# A nanobody against a Chloroflexota DUF1330 protein

The starting design is a nanobody that sets all three CDR loops against a DUF1330 domain-containing protein from Chloroflexota. Every structure and outcome here is a computed prediction, untested by experiment.

Target: MEIFSLLFRHELDYTMSKYHYPKGDKGLSTYMIGEVNVNEPEKYKNYITEVPKISAKFGAKYLVRGGDITIHEGSWKPRRVVVIEFPNRKAAMDFYNGSEYAPWKKIRGKYTDSKIIFVDGV

Starting nanobody: QVQLQESGGGLVQAGGSLRLSCATSTHISRFAFMAWFRQAPGKEREFVAVLIVDYGVTDYANSVKNRFTISRDNAKNTVYLQMNSLKPEDTAVYYCAATTQYRDPHDPDSYDNWGQGTQVTVSS

Numbering is sequential along each chain, without an antibody scheme. CDR1 meets the target's strand residue R65. CDR2 reaches from target V38, R65 and R80 to helical P41, K45 and I48, while CDR3 spans target T49, P52, K53, Y62 and R65. Each trial changes the nanobody's parent sequence, the best design so far.

## Contacts across the three loops

Problem: What do I52L and D54S do together in CDR2?

Solution: Predicted affinity is much lower, and no reliable pose emerges. I52 rests against target I48, and D54 forms salt bridges with target R65 and R80. Serine cannot supply that charge, a plausible cause, though leucine's different branching may contribute.

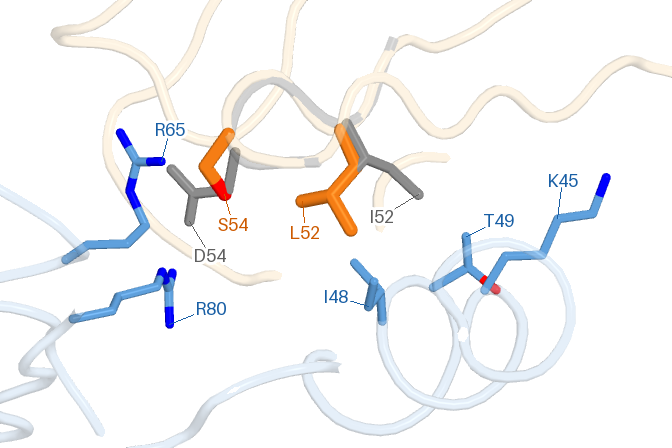
I52L and D54S overlaid on the parent's pose near target K45, I48, T49, R65 and R80, with old side chains gray, new ones orange and target residues blue. The close-ups each come from a single predicted structure, whose polar contacts are dashed; the text counts only contacts that most of the models share.

Problem: What if Y55N in CDR2 accompanies Y102Q in CDR3?

Solution: The pair gives far lower predicted affinity and an uncertain pose. Y55 covers target V38 and I48 and hydrogen-bonds to R80; Y102 lies against target P52, Y62 and R65. Smaller amides probably cannot replace these rings, but their effects are not separated here.

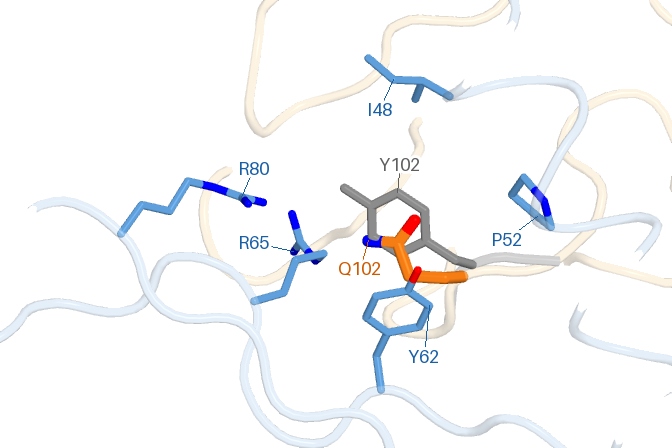
Y102Q overlaid on the parent's pose, with target I48, P52, Y62, R65 and R80.

Problem: How does the larger side chain of A32L fare in CDR1?

Solution: Predicted affinity is about unchanged, so the parent sequence stays. Leucine touches target R65 as alanine does. Nanobody Y102 gains contact with target I48 while Q101 loses its hydrogen bond to the target's Y62 backbone, perhaps an even trade.

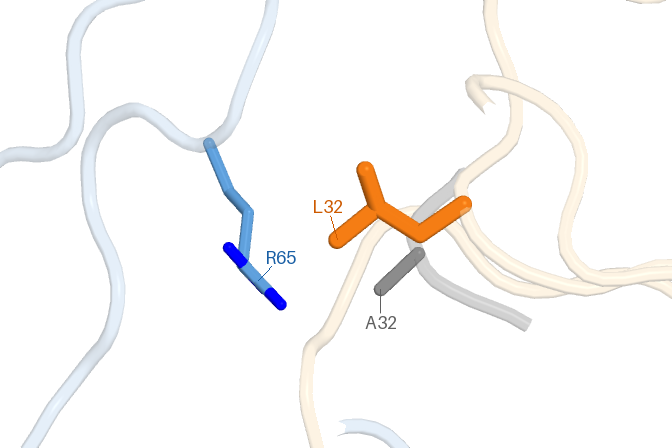
A32L beside target R65.

Problem: What follows from V57L in CDR2 with D104F in CDR3?

Solution: Predicted affinity falls sharply, leaving no dependable pose. V57 sits against target P41 and K45, and D104 pairs with target K53. Phenylalanine cannot form that salt bridge, and leucine may crowd the helix; either could be responsible.

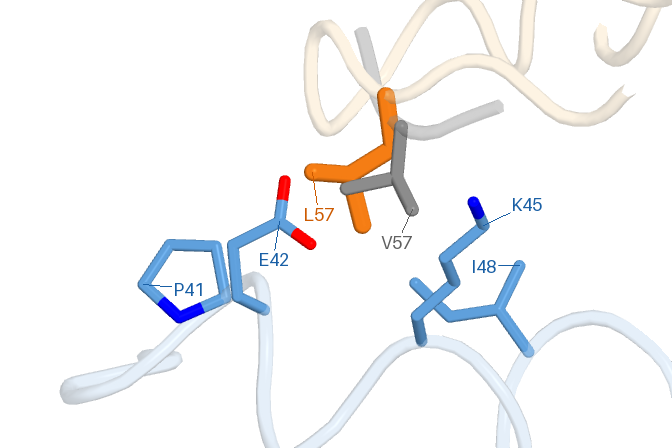
V57L with target P41, E42, K45 and I48.

Problem: What does T99L do in CDR3?

Solution: Predicted affinity is higher, and T99L enters the parent sequence. Neither side chain steadily touches the target, so leucine may act by shaping the loop. Nanobody I52 gains contact with target K45, Y102 reaches I48, and the T100 backbone hydrogen-bonds to R65, although H106 loses its bond to K53.

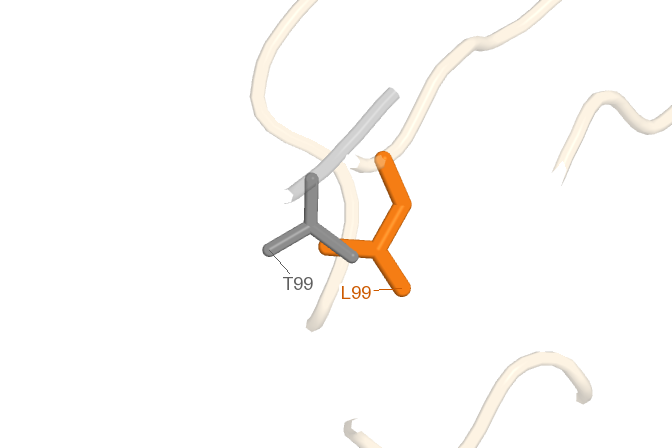
T99L, with no target residue close enough to draw.

## Around the target's I48

Problem: How do F33L in CDR1 and T58E in CDR2 fare together?

Solution: Much lower affinity is predicted, without a trustworthy pose. In the parent sequence, F33 leans on target I48, and T58 hydrogen-bonds to target K45 through its backbone. Glutamate could in principle keep that bond, so the lost ring is a suspect, though neither change is isolated.

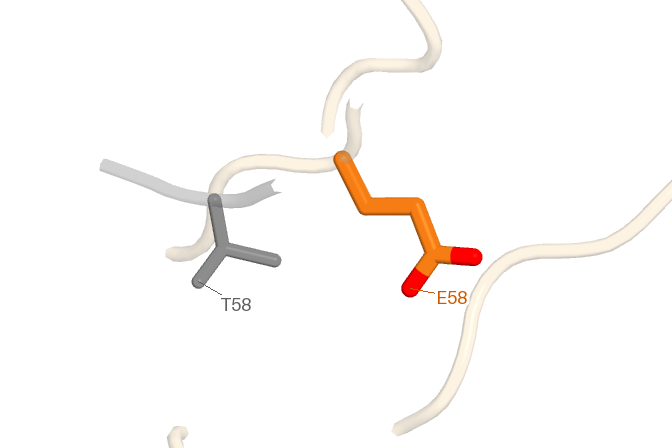
T58E, with no target residue within drawing range.

Problem: What about F33S combined with Y55L?

Solution: Predicted affinity is lower. S33 loses steady contact with target I48, while L55 still covers V38 and I48 but cannot hydrogen-bond to R80. Nanobody R30 and A32 let go of target R65, and I52 of K45; a new salt bridge from D59 to target K45 apparently does not compensate.

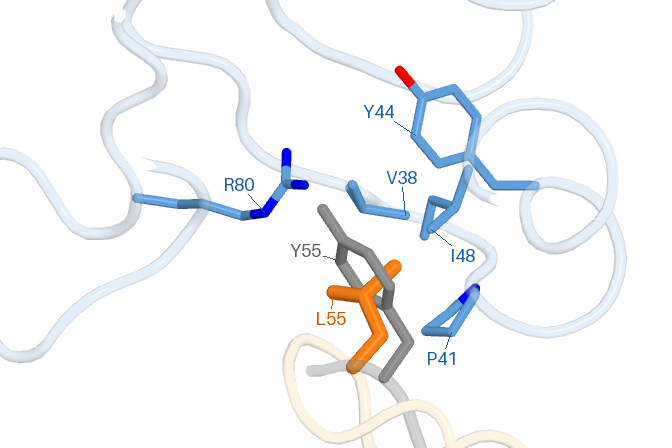
Y55L among target V38, P41, Y44, I48 and R80.

## CDR3 between helix and strand

Problem: What happens when R103L removes a positive charge?

Solution: The change brings higher predicted affinity and is carried forward. Arginine only grazes target P52; leucine brushes both P52 and A56, while nanobody Y102 loses a hydrogen bond to target R80. A nonpolar side chain may suit this helical patch better, though such light contacts explain little.

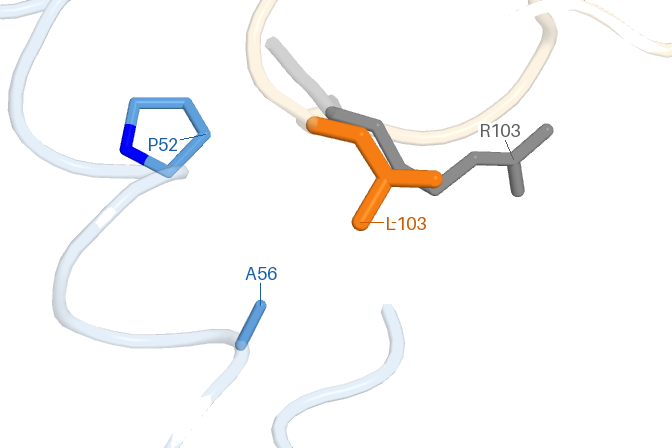
R103L near target P52 and A56.

Problem: And what does leucine do two positions earlier, as Q101L?

Solution: Predicted affinity is far lower, and the pose becomes unreliable. Q101 lies against target Y62 and hydrogen-bonds to its backbone. Leucine is similar in size but has no amide, suggesting that this strand wants a polar partner.

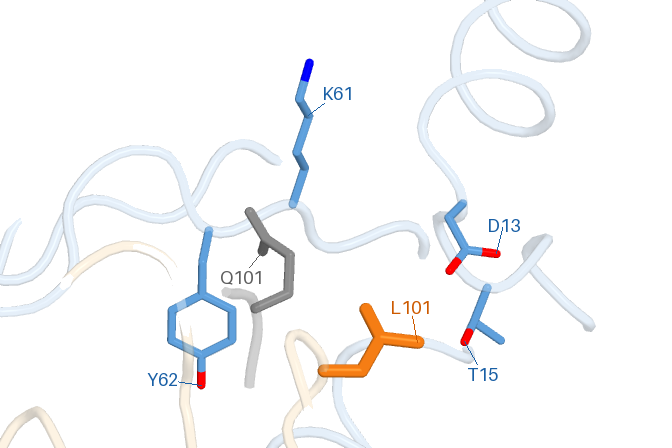
Q101L with target D13, T15, K61 and Y62.

## CDR1 and CDR2 near the target's arginines

Problem: How does Y55E fare, putting an acid near target R80?

Solution: Predicted affinity drops steeply, with no convincing pose. Glutamate might pair with R80, but tyrosine both bonds to it and covers target V38 and I48. A charge probably suits that nonpolar surface poorly.

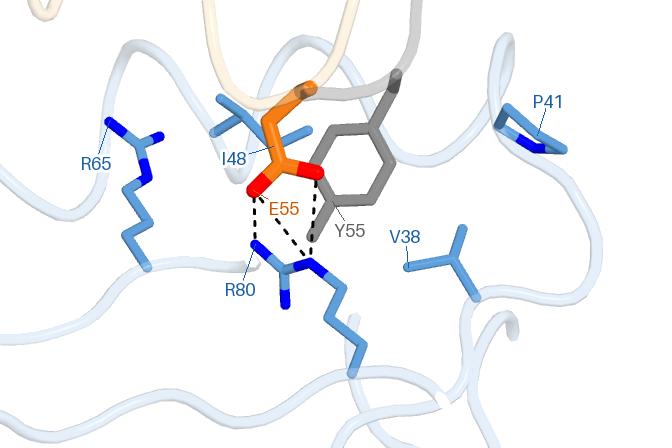
Y55E with target V38, P41, I48, R65 and R80.

Problem: What does Y55L do alone?

Solution: Lower affinity is predicted, though the loss is milder than with glutamate. Leucine keeps target V38 and I48 covered but gives up the R80 hydrogen bond. The backbones of nanobody S29, R30 and F31 release target R65, while D59 and D104 gain salt bridges to target K45 and K53. Nonpolar bulk seems to do only part of tyrosine's job.

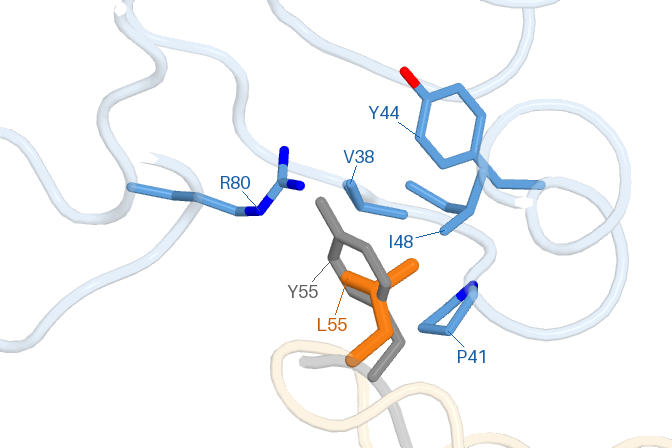
Y55L beside target V38, P41, Y44, I48 and R80.

Problem: What is the effect of F33M?

Solution: Predicted affinity is much lower, and the nanobody has no well-defined placement. Flexible methionine may be a poor substitute for the ring against target I48. Yet the earlier variant containing serine here keeps a pose, so that contact alone does not explain the size of the loss.

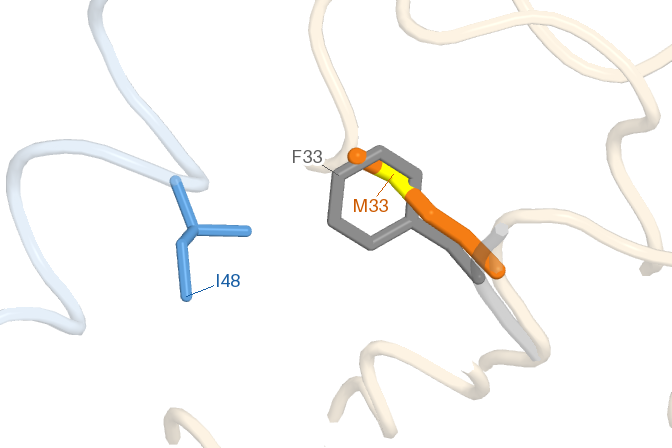
F33M next to target I48.

Problem: What comes of D54W, an aromatic ring facing arginines?

Solution: The result is far lower predicted affinity and no credible pose. Tryptophan can stack with arginine, but it erases the salt bridges from D54 to target R65 and R80 and adds bulk. Together with the serine variant, this suggests a need for negative charge.

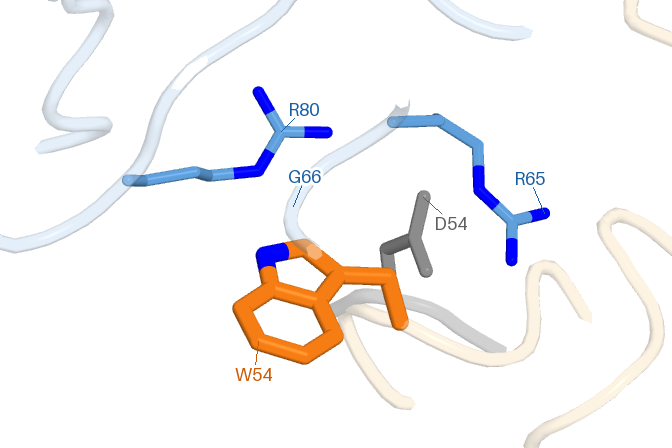
D54W with target R65, G66 and R80.

## Along the target's helical face

Problem: What do T58A in CDR2 and D107S in CDR3 do together?

Solution: Predicted affinity is higher, and both join the parent sequence. A58 keeps the backbone hydrogen bond to target K45, and position 107 has no steady target contact before or after. Nanobody I52 gains target T49, and D104 and H106 regain their bonds to K53, while V57 leaves K45. The loops may settle better, but neither change can be credited alone.

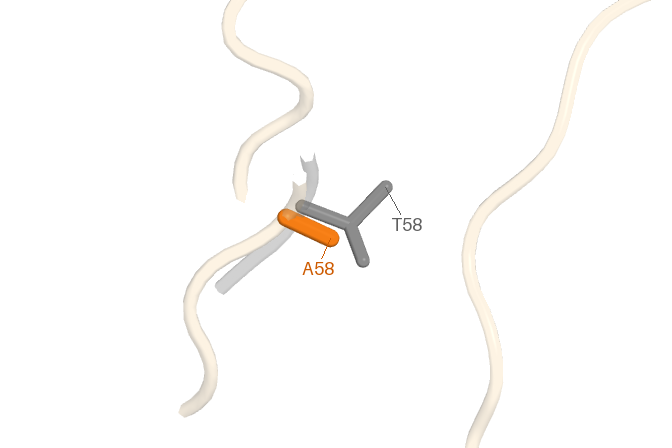
T58A, with no target residue near enough to show.

Problem: How does Y55N fare without an accompanying change?

Solution: Predicted affinity is far lower, with no secure pose. Asparagine can hydrogen-bond, but is probably too short and polar to cover target V38 and I48 while reaching R80 as tyrosine does.

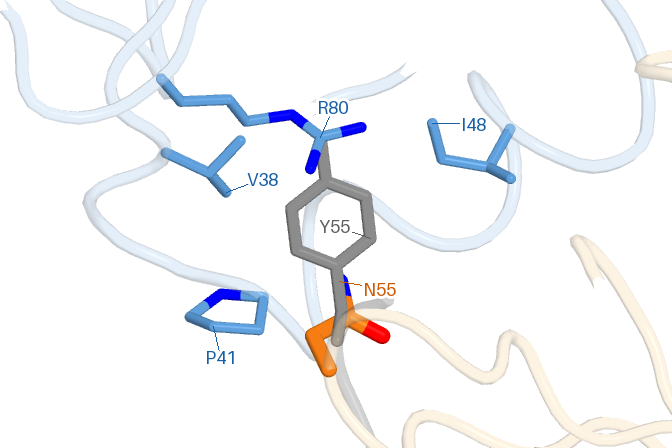
Y55N overlaid on the parent's pose, with target V38, P41, I48 and R80.

## What this target wants

The best design carries T58A, T99L, R103L and D107S. Its predicted affinity is much higher than the starting design's, and its modelled interface is moderately confident.

Final nanobody: QVQLQESGGGLVQAGGSLRLSCATSTHISRFAFMAWFRQAPGKEREFVAVLIVDYGVADYANSVKNRFTISRDNAKNTVYLQMNSLKPEDTAVYYCAALTQYLDPHSPDSYDNWGQGTQVTVSS

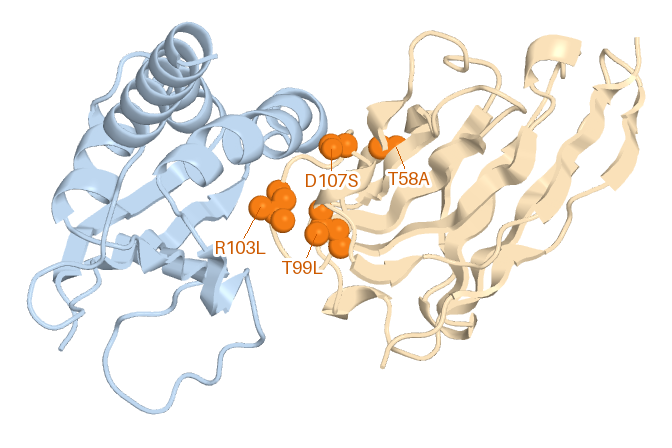
The final complex, with the target pale blue, the nanobody pale orange and side chains differing from the start as orange spheres.

The predictions favor a nanobody with a small acid at 54 facing target R65 and R80, tyrosine at 55 spanning V38, I48 and R80, phenylalanine at 33 against I48, and glutamine at 101 bonding to the Y62 backbone. Nonpolar I52 and V57, aromatic Y102 and acidic D104 also carry the interface, though they are changed only in pairs. Backbone hydrogen bonds join CDR1 to target R65 and position 58 to target K45.

Predicted gains come at the margins, from leucine at 99 and 103 and from alanine at 58 paired with serine at 107. The predictions argue against removing the charge at 54, putting short polar or acidic side chains at 55, or trading the ring at 33 or the amide at 101 for a plain hydrophobic chain.